Student: The target is the thiamine biosynthesis protein ThiS from Colwelliaceae: MPTAKPQTASINIFINGESISLTDSSNNTLTDALTIYQQQNTALSNFALALNGEFISRADHPNTALKPNDSIDIFAPIQGG

The starting antibody Fv, with heavy (HC) and light (LC) chains each numbered sequentially, is: VH: DVQLQESGPSLVKPSQTLSLTCSVTGDSVSRHYWSWIRKFPGNRLEYMGYVDSDGDTTYNPSLKSRISITRDTSKNQYYLDLNSVTTEDTATYYCANNRLDYWGQGTLVTVSA VL: DIVLTQSPATLSVTPGNSVSLSCRASQSVEIELHWYQQKSHESPRLLIKFANILLSGIPSRFSGSGSGTDFTLSINSVETEDFGMYFCQQSEKSPRTFGGGTKLEIK

Modelled complex:
């Protein structure tokens, strides 16, 4: 039987107003949140991201840890505007 | 409006530590990410690193063993320390927010014997 | 590191004419490409973020295009205040990097 991790580190965050639960991740990063978001929504490409109103470049996503109730805004600053 | 201003020595001797202060007004250092950038003679720009809203840092790997970025939220300031400088560290140093849309005026630091 | 190659290194233009400045990335940066202007004795000024989004207060004669590896900054009808250095900067991968710049000068 696989060893289940306790779910005591579960956090909820928001992406474009949608509640996303982060569980079983020791880091709970922007990269982790986006992976879950894309499983539940259309895959992202050519997007920009703000965390709690602060732009976070994609280079920093793997190193940006999330806290409970963090708010992420994703926007596609693309053509067709 | 957010304003940033660099301060510190304009001349540093080789092997010493270059130490600069960025004073921030119009916003709180504790709520945002803050960066250091430098411009060498000849117009080459280098992104040095940042401190995030939790006080954690990310550095350009080329500087990792020599760079430290810290902050003092009570003074609304953040700092650059660059250890063991050489003449190749002569540059204009800028503080900026992480989006790089607010920049300080820049301060020229010359490293010379 | 992602290398950004800007061309031409120097671009001489008569005011009123239009120009295009090139930035090529050594690998895809998707849309994480930004353009800055720096005039003598000034700090860099962000003009365009995410390849094609003009910042508030930047004249509409500036525009950006491209994605992936090839990007263009266009200035329609260059004005005398536009002369100076132009840099591209990528934020797709750490460390963030800047291009070597294009000097826009009066012909």
């Amino acid at each position: 039987m696989p060893t289940a991790k306790p779910q005591t580190a579960s956090i909820n965050i928001f992406i474009n107003g949608e509640s996303i639960s982060l569980t079983d991740s020791s880091n709970n990063t922007l990269t982790d949140a986006l992976t879950i978001y894309q499983q539940q929504n259309t895959a992202l490409s050519n997007f920009a991201l703000a965390l709690n109103g602060e732009f976070i470049s994609r280079a920093d996503h793997p190193n940006t840890a999330l806290k409970p109730n963090d708010s992420i805004d994703i926007f596609a600053p693309i053509q067709g505007g | 409006d957010v304003q940033l201003q660099e301060s510190g020595p304009s001349l540093v001797k080789p092997s010493q530590t270059l130490s600069l202060t960025c004073s921030v007004t119009g916003d709180s250092v504790s709520r945002h990410y803050w960066s250091w950038i430098r411009k060498f003679p000849g117009n080459r720009l280098e992104y040095m690193g940042y401190v995030d809203s939790d006080g954690d840092t990310t550095y350009n790997p080329s500087l990792k063993s020599r760079i430290s970025i810290t902050r003092d939220t009570s003074k609304n300031q953040y700092y650059l320390d660059l250890n063991s400088v050489t003449t190749e560290d002569t540059a204009t140093y800028y503080c900026a927010n992480n989006r790089l849309d607010y920049w300080g005026q820049g301060t020229l630091v010359t490293v010379s014997a | 590191d992602i290398v950004l190659t800007q061309s031409p290194a120097t671009l001489s233009v008569t005011p009123g004419n239009s120009v295009s400045l090139s930035c090529r990335a050594s690998q895809s940066v998707e849309i994480e490409l930004h353009w800055y202007q720096q005039k003598s004795h000034e700090s860099p000024r962000l003009l365009i973020k995410f390849a094609n989004i003009l910042l508030s207060g930047i004249p509409s004669r500036f525009s950006g295009s491209g994605s992936g590896t090839d990007f263009t900054l266009s200035i329609n009808s260059v004005e005398t205040e536009d002369f100076g250095m132009y840099f591209c900067q990528q934020s797709e991968k750490s460390p963030r990097t800047f291009g070597g710049g294009t000097k826009l000068e009066i012909k």

Tutor: All structures and binding outcomes here are computed rather than measured.

Student: LC E32 forms a salt bridge with target R58, lies against it and hydrogen-bonds to its backbone. What does LC E32->F do?

Tutor: It gives a predicted loss, and the mutant cannot be placed reliably. Phenylalanine can make neither polar interaction, which probably matters here.

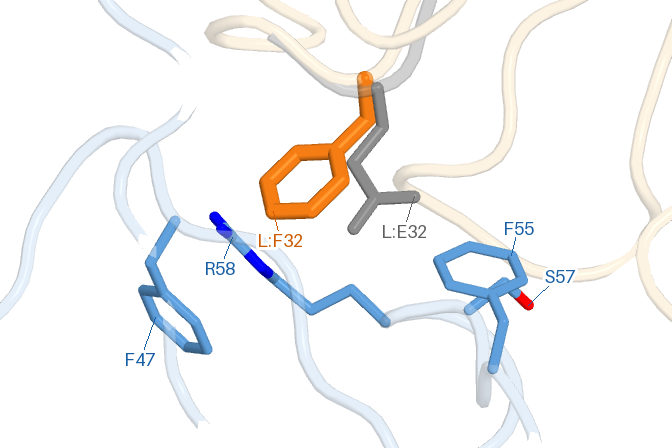
LC E32->F overlaid on the earlier pose near target F47, F55, S57 and R58, with the old side chain gray, the new one orange and target residues blue. The close-ups each come from a single predicted structure, whose polar contacts are dashed; the text counts only contacts that most of the models share.

Student: LC F50 rests against target A48, F55 and P77. What about LC F50->E?

Tutor: Another predicted loss, again without a trustworthy pose. A charged carboxylate is likely a poor partner for this nonpolar patch.

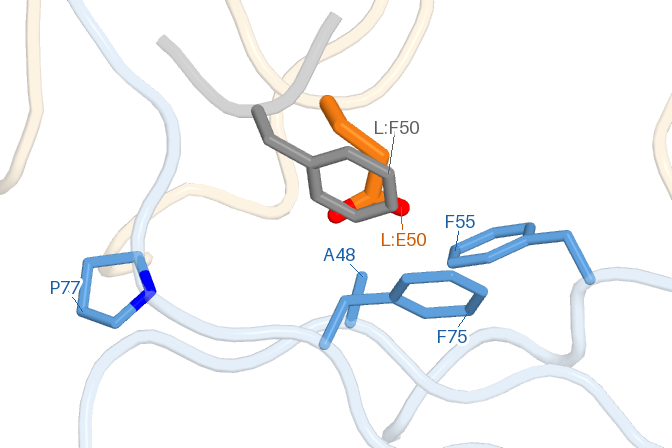
LC F50->E near target A48, F55, F75 and P77.

Student: HC R99 leans on target F55. How does HC R99->N fare?

Tutor: The prediction is a gain, making this the best design so far. Asparagine only grazes target E54, F55 and I56, and LC F50 loses contact with target P77. The contacts don't explain the improvement.

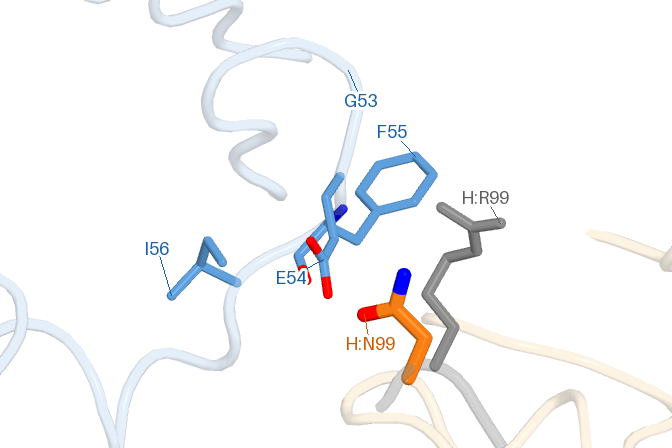
HC R99->N near target G53, E54, F55 and I56.

Student: LC S94 just brushes target A59. What happens with LC S94->D?

Tutor: It brings a predicted gain and is carried forward. That is surprising, since the aspartate sits near target D60, a like charge. HC Y33 takes over from HC Y50 in packing against that residue, but the cause of the gain is unclear.

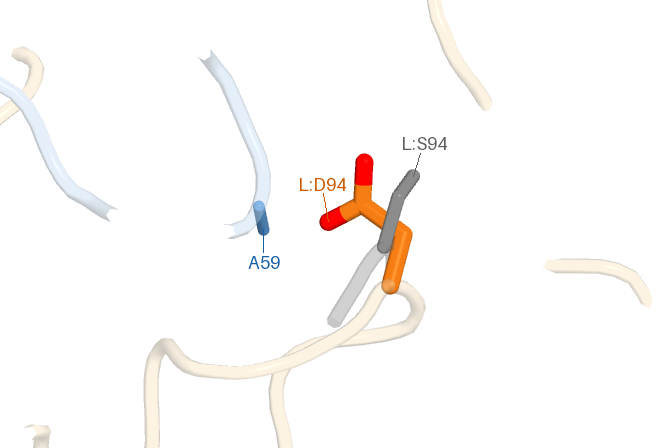
LC S94->D beside target A59.

Student: Next come HC N98->K and LC E92->L together. HC N98 lightly touches target D60, while LC E92 packs and forms a salt bridge with target R58 and makes a backbone hydrogen bond to target A59.

Tutor: The pair gives a predicted loss. The lysine gains packing and a salt bridge with target D60. The leucine keeps the packing and backbone bond but gives up the salt bridge, and HC Y33 loses its contacts with target D60 and T64. Those losses may outweigh the new bridge, though neither mutation can be blamed alone.

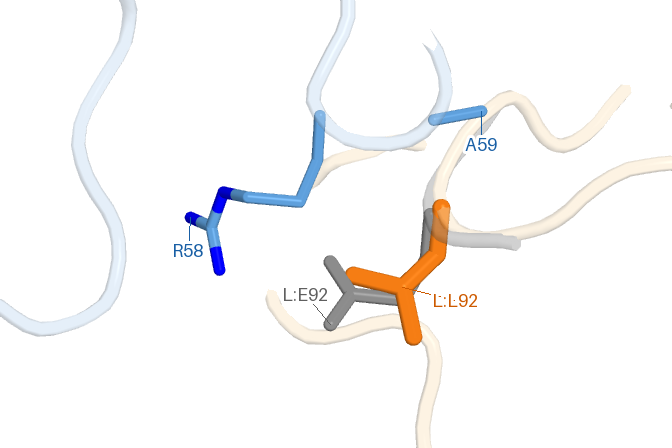
LC E92->L beside target R58 and A59.

Student: LC R96 forms a salt bridge with target D60. What if we take LC R96->D?

Tutor: The predicted loss is large, and no reliable pose emerges. Reversing the charge probably turns attraction into repulsion.

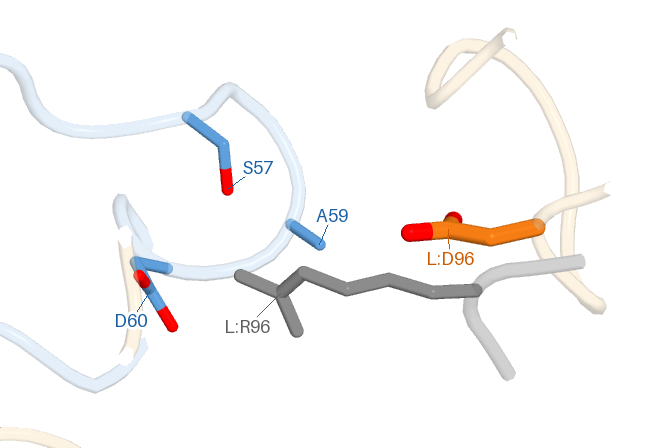
LC R96->D near target S57, A59 and D60.

Student: And replacing that same bridging arginine with a neutral residue, LC R96->N?

Tutor: That is also a large predicted loss with an uncertain pose. Repulsion therefore cannot be the whole story: the position seems to need arginine's positive charge, its reach, or both.

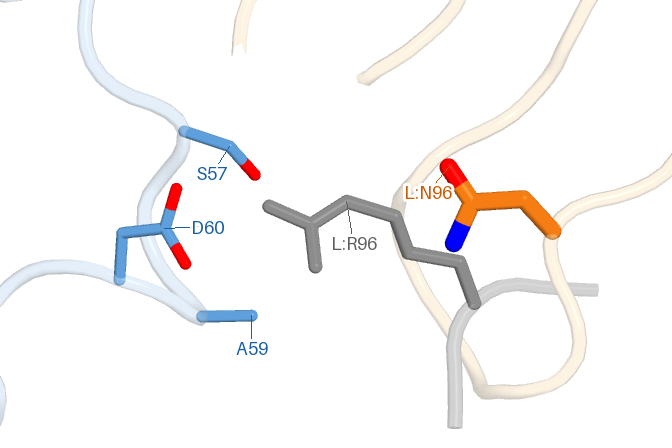
LC R96->N near target S57, A59 and D60.

Student: HC Y50 hydrogen-bonds to target D60. How does HC Y50->K compare?

Tutor: It yields a predicted gain and becomes the best design so far. Lysine replaces the hydrogen bond with a salt bridge, and a second positive partner plausibly suits that carboxylate.

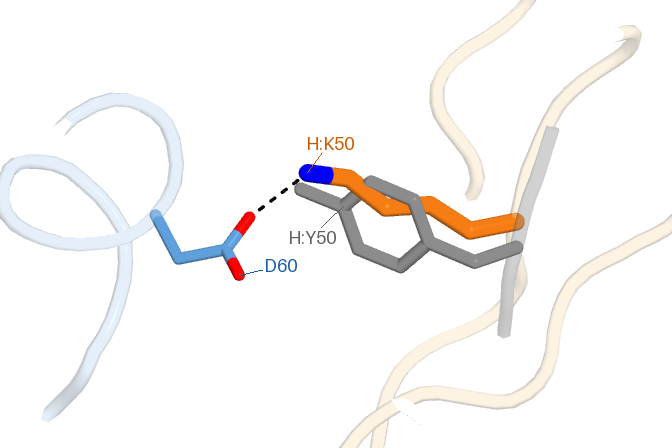
HC Y50->K beside target D60.

Student: LC N52 hydrogen-bonds to the backbone of target I78. What does LC N52->K do?

Tutor: Predicted binding is about the same, so the mutation is not kept. The lysine lies against target P77 instead, while HC N99 and LC I53 pick up contact with target F55. The new packing may simply offset the lost bond.

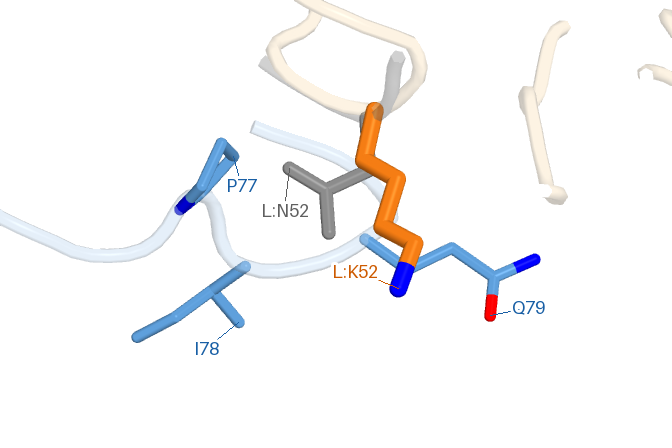
LC N52->K near target P77, I78 and Q79.

Student: Now HC Y33->R with LC N52->S. The tyrosine sits against target D60 and hydrogen-bonds to target T64, and the asparagine has its bond to the target I78 backbone.

Tutor: Together they produce a predicted gain, and both are kept. Arginine preserves the tyrosine's contacts and adds a hydrogen bond to the backbone of target N63. Serine only skims target P77, and HC H32 loses its hydrogen bond to target E54. The long, positive hydrogen-bond donor may suit this spot, but the two mutations cannot be separated.

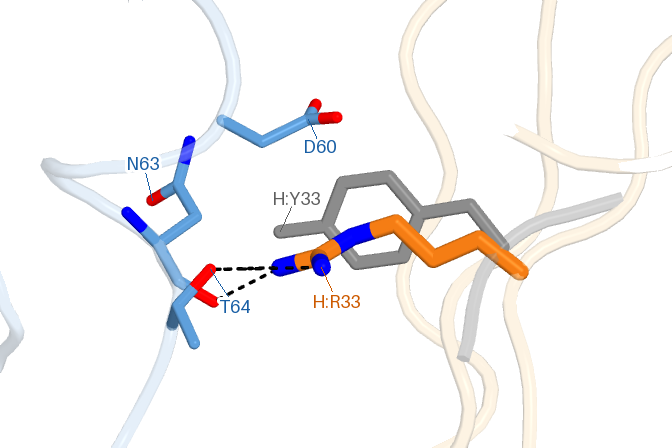
HC Y33->R near target D60, N63 and T64.

Student: LC E32 now lies against target S57 and R58, still bonded to the latter's backbone. What about LC E32->Q?

Tutor: This brings a large predicted loss. Glutamine bonds to the backbone of target F47 instead, and the pose shifts. HC H32 and HC R33 settle against target E54, with the arginine abandoning target D60, N63 and T64. Since both phenylalanine and the similarly sized glutamine fare worse, the carboxylate probably helps hold the binder in register.

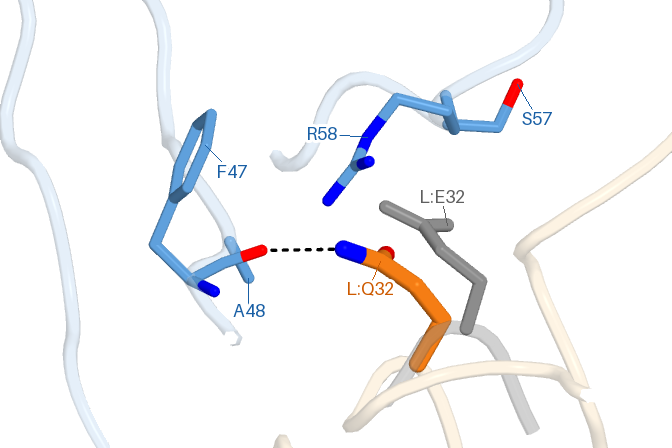
LC E32->Q near target F47, A48, S57 and R58.

Student: LC D94 still sits near the like charge of target D60. How does LC D94->P do?

Tutor: The result is a large predicted loss. Proline nestles against target A59, but HC R33 loses its bond to target N63 and LC E30 its packing with target N46. Proline's rigid backbone may distort the loop. Aspartate outperforms both serine and proline in their respective comparisons, so a nearby like charge is not enough to judge a residue.

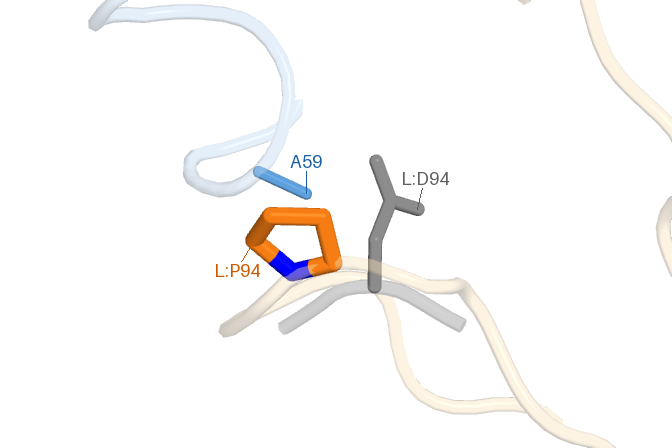
LC D94->P beside target A59.

Student: HC D52 makes only glancing contact with target N63. And HC D52->G?

Tutor: There is no appreciable predicted change, and the aspartate stays. Glycine makes no lasting contact, suggesting that this side chain contributes little.

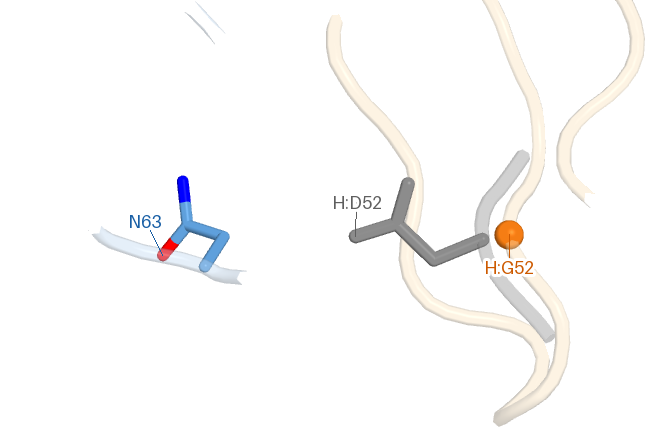
HC D52->G beside target N63.

Student: LC F50 now contacts target A48 and F55. What does LC F50->W do?

Tutor: The prediction is essentially level, so phenylalanine remains. Tryptophan keeps both contacts and also reaches target S57. The patch apparently accepts a larger ring without rewarding it.

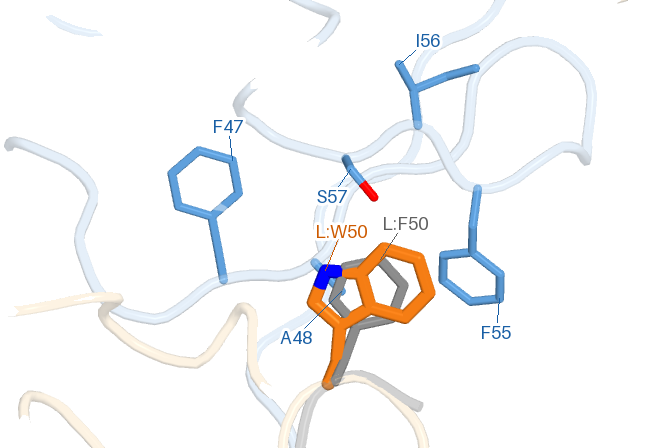
LC F50->W near target F47, A48, F55, I56 and S57.

Student: What about LC F50->L with LC K93->I? The phenylalanine covers target A48 and F55, and the lysine hardly touches target A59.

Tutor: They give a predicted loss. Leucine keeps target F55 but loses A48, while isoleucine remains as peripheral as lysine. Reduced coverage of the patch would fit the other mutants at LC position 50, though the second mutation may contribute.

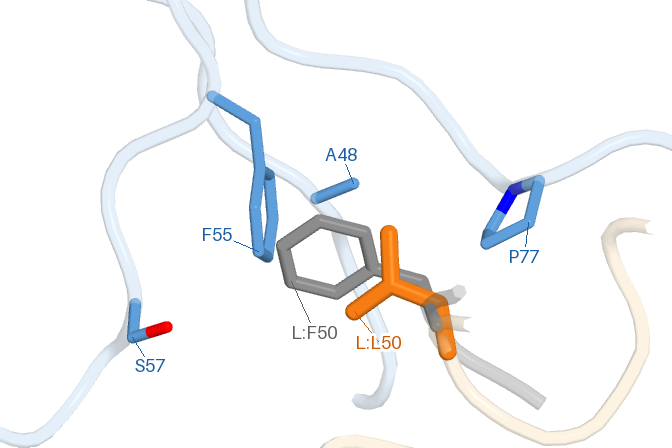
LC F50->L near target A48, F55, S57 and P77.

Student: Which design is best overall?

Tutor: The one carrying HC Y33->R, Y50->K and R99->N with LC N52->S and S94->D. It shows a large predicted gain over the start, with a confidently modelled interface: VH: DVQLQESGPSLVKPSQTLSLTCSVTGDSVSRHRWSWIRKFPGNRLEYMGKVDSDGDTTYNPSLKSRISITRDTSKNQYYLDLNSVTTEDTATYYCANNNLDYWGQGTLVTVSA VL: DIVLTQSPATLSVTPGNSVSLSCRASQSVEIELHWYQQKSHESPRLLIKFASILLSGIPSRFSGSGSGTDFTLSINSVETEDFGMYFCQQSEKDPRTFGGGTKLEIK

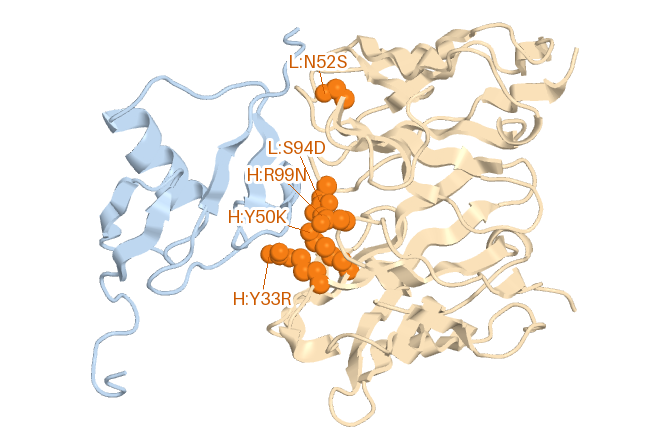
The final complex, with the target pale blue, the binder pale orange and side chains that differ from the start as orange spheres.

Student: So what does this target want from a binder?

Tutor: The predictions favor long, positive side chains around target D60. LC R96 and HC K50 form salt bridges with it, while HC R33 lies against it and bonds to target N63 and T64. Around target R58 they favor acids, with LC E32 bonding to its backbone and LC E30 and E92 pairing with its charge. Target A48 and F55 suit an aromatic ring at LC position 50, with LC I31 providing neighbouring nonpolar contact. Asparagine at HC position 99, which bonds to the target F55 backbone in the final model, and aspartate at LC position 94 are also preferred, for less certain reasons.

The predictions argue against replacing LC R96 with a short acidic or neutral residue, removing the carboxylate of LC E32, putting an acid at LC position 50, or placing proline at LC position 94.